# An antibody against cyanophycinase, swap by swap

The antibody covers a patch of cyanophycinase where strands rich in leucine, isoleucine and valine meet short loops. The surface offers hydrophobic side chains to rest against, backbone groups for hydrogen bonding, and negatively charged glutamates.

Target sequence: MEGLGFLKTAIIDQHFATRKRHNRLISLVAEHPRLLGIGIDEETAIVVGPDDQFEVIGNRNVIVYDASDATVTVTPAKAVGFHGMKMHVLLAGDRFDLERREAVR

Starting antibody variable domains: VH: EVQLQQSGAELVRAGSSVKMSCKASGYTFTNRSINWVKQRPGQGLEWIGYIDPLDDEIKYNEKFKGKTTLTVDKSSSTAYMQLRSLTSEDSAVYFCARGLAIGSPGLAAYWGQGTTLTVSS VL: DIQMTQTTSSLSASLGDRVTISCRASQDIYKFLNWYQQKPDGTVSLLIYYTNKLHSGVPSRFSGSGSGTDYSLTISNLEQEDIATYFCQQTGKSPSTFGGGTKLEIK

The two are predicted to dock like this:
Amino acid sequence: MEGLGFLKTAIIDQHFATRKRHNRLISLVAEHPRLLGIGIDEETAIVVGPDDQFEVIGNRNVIVYDASDATVTVTPAKAVGFHGMKMHVLLAGDRFDLERREAVR
Amino acid sequence: EVQLQQSGAELVRAGSSVKMSCKASGYTFTNRSINWVKQRPGQGLEWIGYIDPLDDEIKYNEKFKGKTTLTVDKSSSTAYMQLRSLTSEDSAVYFCARGLAIGSPGLAAYWGQGTTLTVSS
Amino acid sequence: DIQMTQTTSSLSASLGDRVTISCRASQDIYKFLNWYQQKPDGTVSLLIYYTNKLHSGVPSRFSGSGSGTDYSLTISNLEQEDIATYFCQQTGKSPSTFGGGTKLEIK
Repeated sequence: MEGLGFLKTAIIDQHFATRKRHNRLISLVAEHPRLLGIGIDEETAIVVGPDDQFEVIGNRNVIVYDASDATVTVTPAKAVGFHGMKMHVLLAGDRFDLERREAVR
Repeated sequence: EVQLQQSGAELVRAGSSVKMSCKASGYTFTNRSINWVKQRPGQGLEWIGYIDPLDDEIKYNEKFKGKTTLTVDKSSSTAYMQLRSLTSEDSAVYFCARGLAIGSPGLAAYWGQGTTLTVSS
Repeated sequence: DIQMTQTTSSLSASLGDRVTISCRASQDIYKFLNWYQQKPDGTVSLLIYYTNKLHSGVPSRFSGSGSGTDYSLTISNLEQEDIATYFCQQTGKSPSTFGGGTKLEIK
């Protein structure tokens, strides 16, 4: 899967600009709701520190999907539904705590 | 304390292959990529590529594709680089370095001490 | 490939001086410009990433600036330990590429 990487606690999707990439990451997070989904846009990167926080650098955004409190349903036809997924849209200079699953103020 | 300990200097004949190592300590090995960089005497630095130990994702500088093979051994927290079909152009110091960022391949913070490779004809 | 040019290959300065090292990219690298220090013993360290972000443990006398294709590293209050070769690197477009280096010496 080109563009996908995994941290211990997250699924990483790079080059995240397109609608197909959003749907792909959301589906992966629904299948693995204990993992954060992190989409990194073009010209954007995250710097992960020793404290399990990351900082956003670059020109565009990072999107975080958190399904840890979501209700996830998979039909026999393999359609995936969910309620209550959290989404964060982060810009350069923003920090996020991977363990607490929240933006750092 | 993060450390990358590289294998010792190598003197090898042209046409042969060499495999050098980079042992990581002081962090969880699968959490960061390992980058490789070449420095020829009196010259600048060239990025060779990286490997992500978590899923074995590899990205090569096209210039080094075919010359190099990057691998990892998760059980020993060790990254390896093999160079094949050696020529005098391959004589250099080779560094491994731990990646700092996801989405910025080649950006690396902690560097090993370097492995000197000398290729003799 | 993006060429990175450091036109000054060698630079002499006195202790306490303010020194600026320039780096130019052959095309826009969107501030994905990093600076490394290589000591005379060969040891390499990251100084600055993403134009102006100071890596942990790096003295505040180091700073970076720039945008587009033109970038610089500034060392204020030069110290003996700053004797090194300084390399810029772009990580905005694969493959990552380095400048040719600027060797800094103390008069």

H: marks heavy-chain residues and L: light-chain residues, while unprefixed residues belong to the target. Numbering runs sequentially along each chain, without an antibody scheme. All structures are predictions, and effects on binding are computed from them, not measured. Each round applies swaps to the best design so far.

## The binding loops and the rim of the site

What happens with H:leucine 54 to alanine and L:tyrosine 30 to aspartate? Predicted binding is essentially unchanged, and the starting design stays. The small alanine only grazes Phe6, where leucine rested. The aspartate puts a negative charge near Glu43 but hydrogen-bonds to Asn59, so gains and losses may cancel.

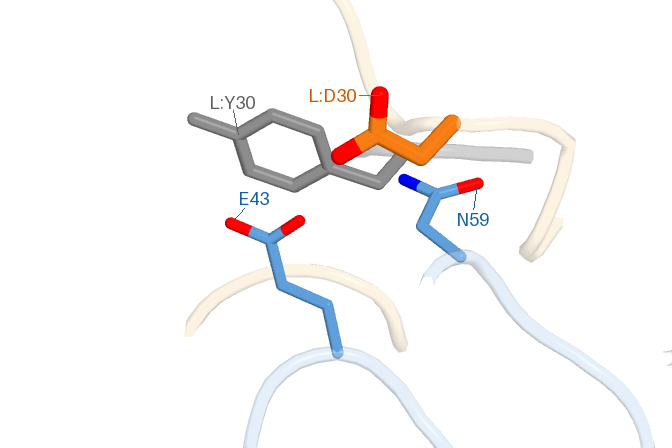
L:tyrosine 30 to aspartate near Glu43 and Asn59, with the old side chain gray, the new one orange and target residues blue. Dashes in these pictures mark polar contacts in a single prediction; the text counts only contacts that most of the models share.

How about L:phenylalanine 32 to serine with L:tyrosine 49 to leucine? Predicted binding is much weaker. The phenylalanine lay against Glu43, Thr44, Ile57 and Gly58, and the tyrosine against Val47. The variant cannot be placed reliably on the target, perhaps because too much aromatic surface is gone.

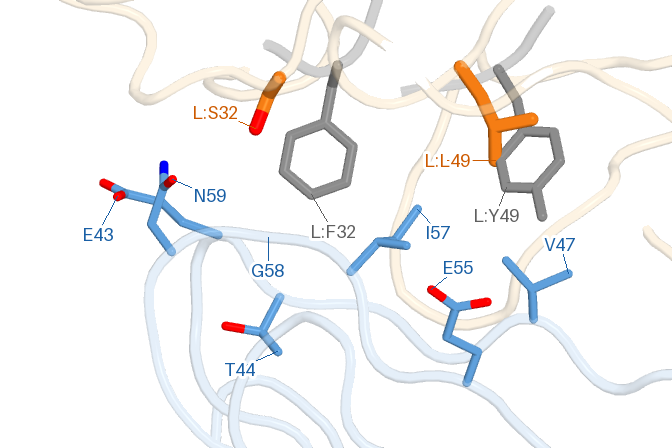
L:phenylalanine 32 to serine and L:tyrosine 49 to leucine, near Glu43, Val47 and Ile57.

What if H:isoleucine 102 to asparagine accompanies L:tyrosine 49 to leucine? By the model, this antibody is far less likely to bind. The isoleucine nestled among Leu7, Ile12, Gln14, Ile40 and Ile46, a mostly hydrophobic setting that probably suits a polar amide poorly. No dependable complex emerges, and the swaps' effects cannot be separated.

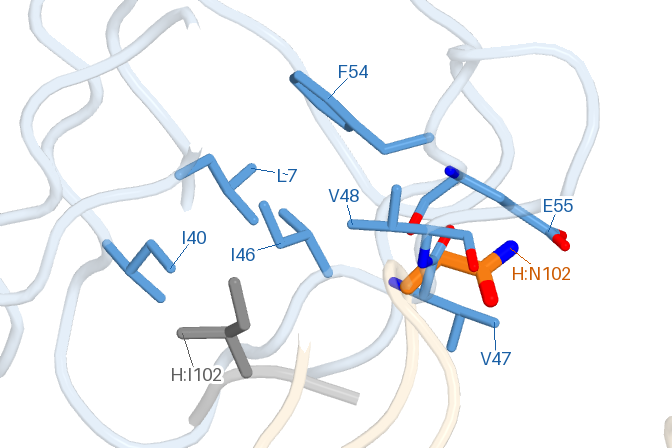
H:isoleucine 102 to asparagine, overlaid on the earlier pose near Leu7, Ile40 and Ile46.

What follows from H:alanine 101 to serine and L:tyrosine 30 to glutamate? The pair is expected to hurt. Serine only brushes Val47, which alanine sat against, and H:Arg32 loses its hold on Val48. The glutamate hydrogen-bonds to Asn59 but may be repelled by nearby Glu43.

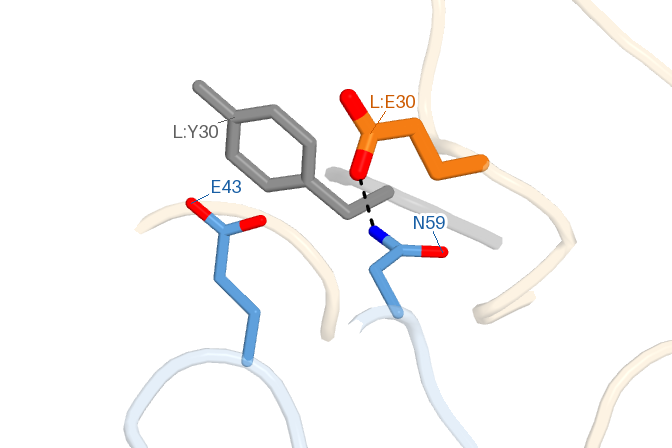
L:tyrosine 30 to glutamate, beside Glu43 and Asn59.

## Around target Val47 and Ile57

How do H:leucine 100 to isoleucine and L:glycine 92 to leucine fare? Predicted binding is stronger, making this the best design so far. H:Ile100 keeps the Val47 contact and adds a backbone hydrogen bond with Val48. L:Leu92 reaches Glu43, whereas glycine had no lasting contact. Either swap could account for the gain.

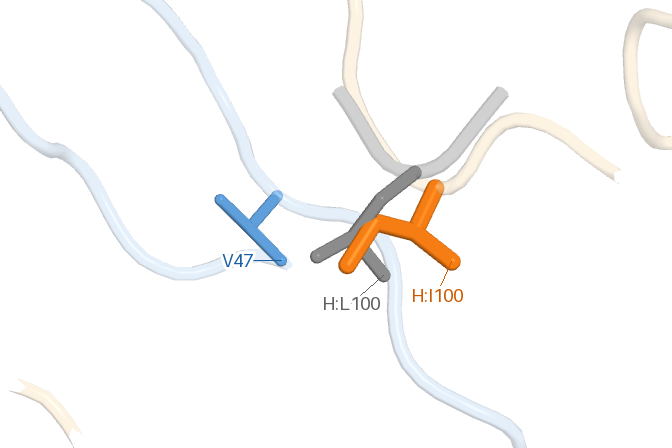
H:leucine 100 to isoleucine, beside Val47.

From there, what do H:arginine 32 to tyrosine and H:isoleucine 100 to leucine do? Predicted binding is greatly reduced, with no trustworthy placement. The arginine hydrogen-bonded to the backbone of Val48 and Gly49, which tyrosine may be unable to copy. Since the starting design tolerates H:Leu100, suspicion falls mainly on losing the arginine.

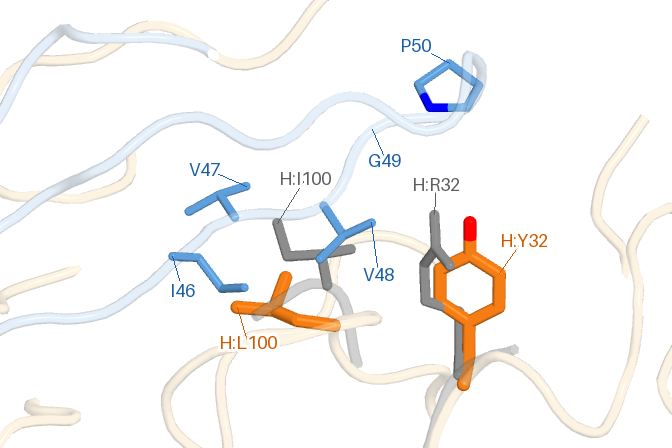
H:arginine 32 to tyrosine and H:isoleucine 100 to leucine, overlaid on the earlier pose near Val47, Val48 and Gly49.

What comes of H:glutamate 57 to serine with L:tyrosine 50 to leucine? These swaps are expected to hurt badly. Leucine still meets Ile57 but lacks the tyrosine's contact with Gly58 and its hydrogen bond to that residue's backbone. H:Glu57 only skimmed Leu4, so the light-chain swap seems the likelier cause.

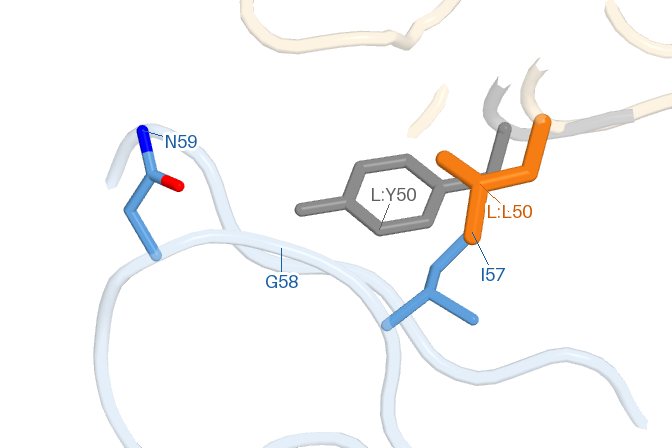
L:tyrosine 50 to leucine, near Ile57, Gly58 and Asn59.

And L:phenylalanine 32 to leucine with L:tyrosine 49 to lysine? Predicted binding is weaker. Of the phenylalanine's broad footprint, leucine retains only Ile57, while lysine gives up both Val47 and a hydrogen bond to Glu55. The antibody shifts, gaining contacts with His15 and Arg21 but pulling H:Arg32 off Val48 and Gly49.

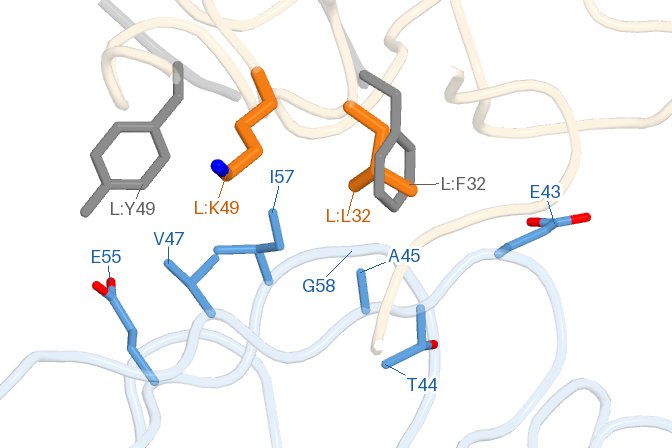
L:phenylalanine 32 to leucine and L:tyrosine 49 to lysine, near Glu43, Val47, Glu55 and Ile57.

## The target loops at Glu43 and Gly58

What is the effect of L:tyrosine 30 to arginine and L:phenylalanine 32 to tryptophan? Predicted binding is improved, and both swaps carry forward. Arginine forms a salt bridge with Glu43, while tryptophan lays a larger ring over Glu43, Thr44, Ala45, Ile57 and Gly58. Charge pairing and added surface may both contribute, though this round isolates neither.

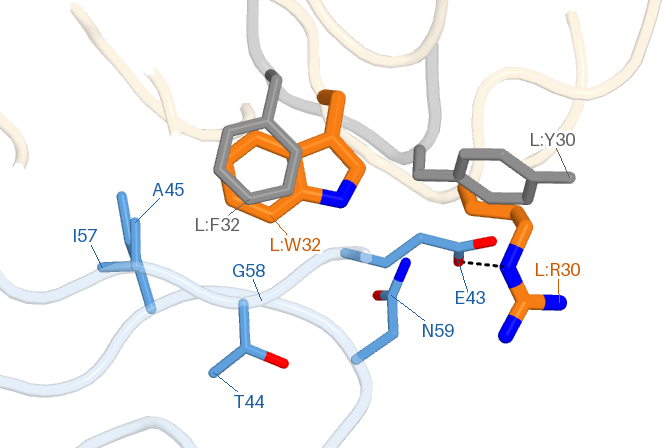
L:tyrosine 30 to arginine and L:phenylalanine 32 to tryptophan, near Glu43, Thr44, Ile57 and Gly58.

Where do H:arginine 32 to histidine and L:tyrosine 50 to arginine lead? The model finds binding far less likely and settles on no reliable arrangement. H:Arg32 hydrogen-bonded to the Val48 backbone, and L:Tyr50 to the Gly58 backbone and Asn59. The replacements may lack the reach or shape for those bonds.

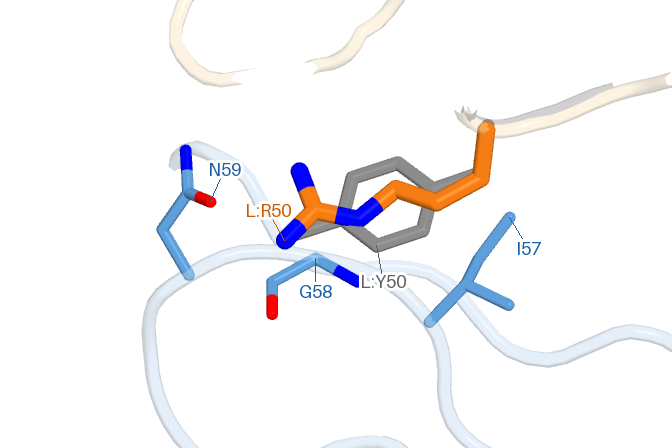
L:tyrosine 50 to arginine, overlaid on the earlier pose near Ile57, Gly58 and Asn59.

What about H:leucine 107 to lysine with L:tyrosine 49 to proline? Predicted binding is sharply reduced, and the antibody's position becomes uncertain. The tyrosine leaned on Ile57, which the leucine just reached. Proline could distort the antibody framework, and lysine may bring an unpaired charge to a hydrophobic spot.

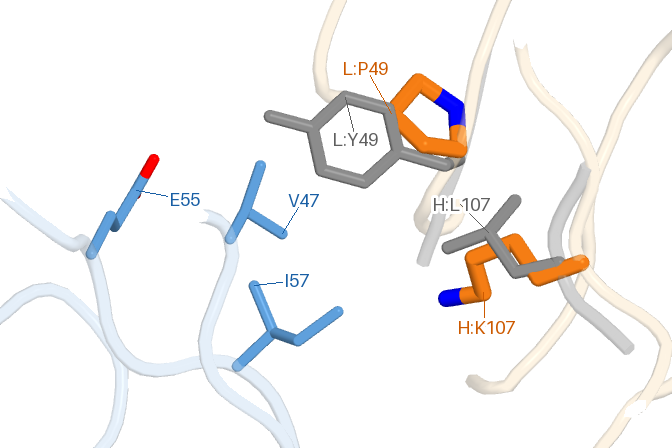
H:leucine 107 to lysine and L:tyrosine 49 to proline, overlaid on the earlier pose near Val47, Glu55 and Ile57.

How does the design respond to L:tryptophan 32 to asparagine and L:tyrosine 50 to histidine? Its predicted binding is far weaker. Asparagine holds none of the tryptophan's contacts. Histidine keeps Ile57 but loses the hydrogen bonds to Gly58 and Asn59. Smaller polar side chains apparently cannot cover this patch.

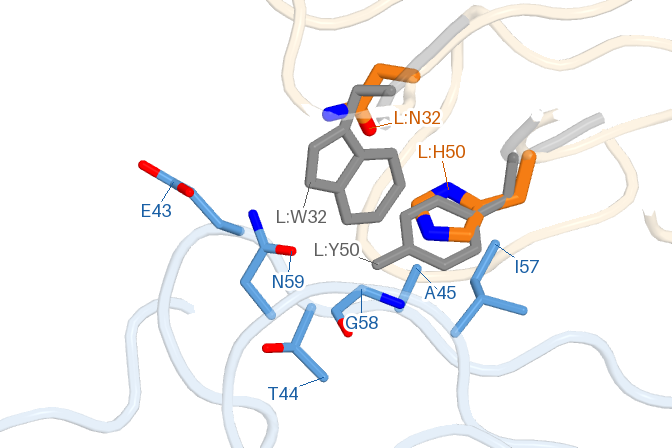
L:tryptophan 32 to asparagine and L:tyrosine 50 to histidine, near Glu43, Ile57, Gly58 and Asn59.

## The heavy-chain loops and the target strands

What results from H:isoleucine 100 to methionine and L:leucine 92 to tyrosine? The swaps are expected to hurt. Yet methionine rests on Val47, which isoleucine now only grazes in the best design so far, and tyrosine keeps the Glu43 contact while adding a hydrogen bond. The contacts do not explain this result.

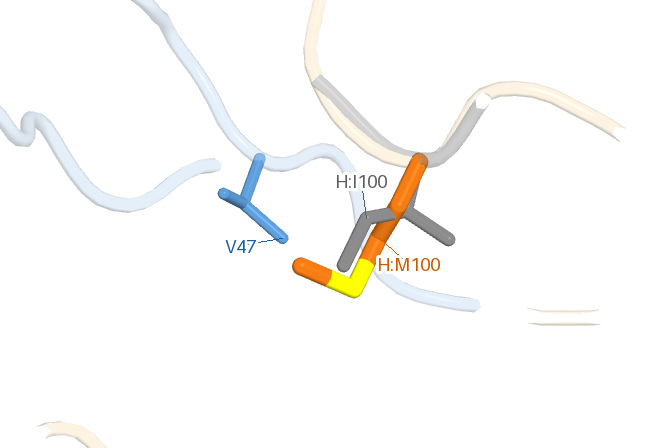
H:isoleucine 100 to methionine, beside Val47.

What happens with H:aspartate 55 to asparagine and H:isoleucine 100 to leucine? This pair is expected to help, and it becomes the best design so far. Leucine restores close contact with Val47, while asparagine loses the aspartate's hydrogen bond to Gln14. A snugger fit or removal of a negative charge may outweigh that loss.

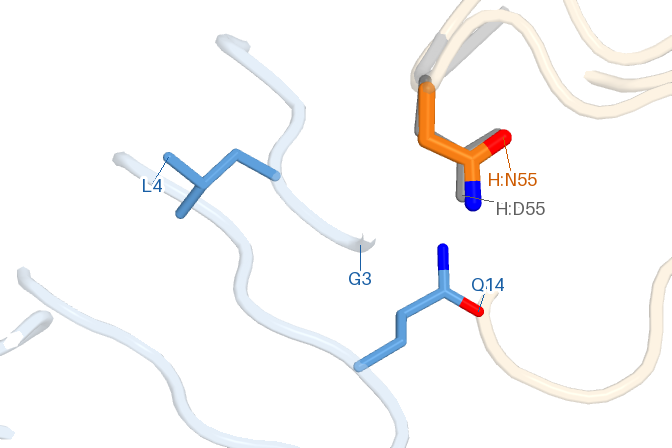
H:aspartate 55 to asparagine, near Gly3, Leu4 and Gln14.

How do H:leucine 54 to phenylalanine and H:alanine 109 to glycine compare? Predicted binding is about the same, so neither is kept. The ring adds Phe6 and Ile12 to leucine's contacts with Gly5 and Leu7, to no evident benefit. Neither H:Ala109 nor its replacement steadily touches the target.

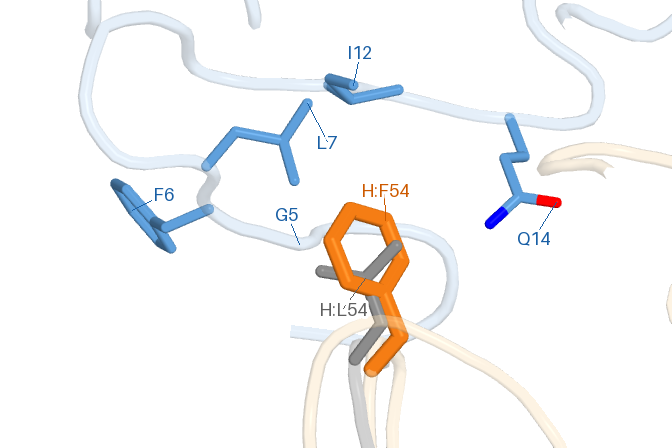
H:leucine 54 to phenylalanine, near Gly5, Phe6, Leu7 and Ile12.

What do H:glycine 103 to threonine and L:arginine 30 to tyrosine bring? Predicted binding is much reduced. Threonine meets Gln14 and Ile40 and bonds to the Thr44 backbone, but glycine's backbone hydrogen bond to Gln14 disappears. H:Ile102 also leaves Ile40, suggesting crowding. Tyrosine forfeits the Glu43 salt bridge, so either swap may be responsible.

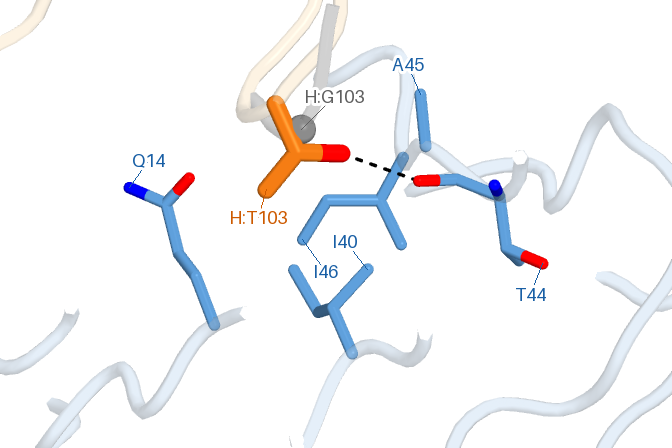
H:glycine 103 to threonine, near Gln14, Ile40 and Thr44.

And H:leucine 100 to glutamine with L:tryptophan 32 to asparagine? By the model, the variant is much less likely to bind. It sits differently, with glutamine bonding to the backbone of Val48 and Gly49 in place of leucine's contact with Val47. Asparagine finds no stable partner, and the new bonds apparently cannot replace the lost hydrophobic contact.

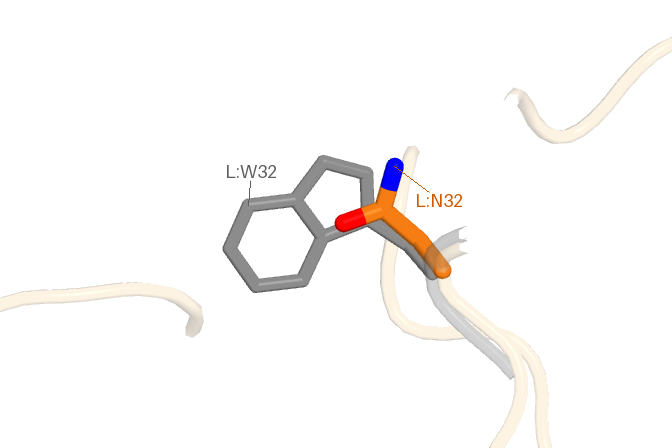
L:tryptophan 32 to asparagine, with the earlier antibody overlaid on the new pose and no target residue close enough to draw.

## The whole interface

The best design overall comes from the round that introduces H:Asn55 and restores H:Leu100. It differs from the start at H:Asn55, L:Arg30, L:Trp32 and L:Leu92. Its predicted binding is far stronger than the starting design's, and its interface is modelled with confidence.

Final sequences: VH: EVQLQQSGAELVRAGSSVKMSCKASGYTFTNRSINWVKQRPGQGLEWIGYIDPLNDEIKYNEKFKGKTTLTVDKSSSTAYMQLRSLTSEDSAVYFCARGLAIGSPGLAAYWGQGTTLTVSS VL: DIQMTQTTSSLSASLGDRVTISCRASQDIRKWLNWYQQKPDGTVSLLIYYTNKLHSGVPSRFSGSGSGTDYSLTISNLEQEDIATYFCQQTLKSPSTFGGGTKLEIK

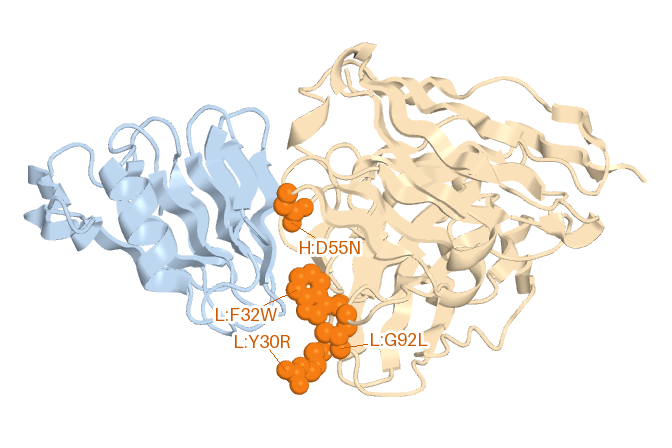
The final complex, with the target pale blue, the antibody pale orange and side chains that differ from the start as orange spheres.

On the heavy chain, the predictions favor hydrophobic side chains against the target strands: H:Ile102 on Ile40 and Ile46, H:Leu100 on Val47, and H:Leu54 on Gly5 and Leu7. Backbone hydrogen bonds tie H:Ile102 to Ile46 and H:Gly103 to Gln14. H:Arg32 also seems worth keeping, although it is not among the final contacts.

On the light chain, they favor aromatic rings around Ile57 and Gly58, supplied by L:Trp32, L:Tyr49 and L:Tyr50. They also favor positive charges facing the glutamates, L:Arg30 at Glu43 and L:Lys53 at Glu55, with L:Leu92 resting against Glu43.

Because swaps come in pairs, advice on single positions is inferred. Still, the predictions argue against replacing those rings with smaller or charged residues, making H:Leu100 through H:Ile102 polar, or enlarging H:Gly103, and they show no benefit from placing an acidic side chain beside Glu43.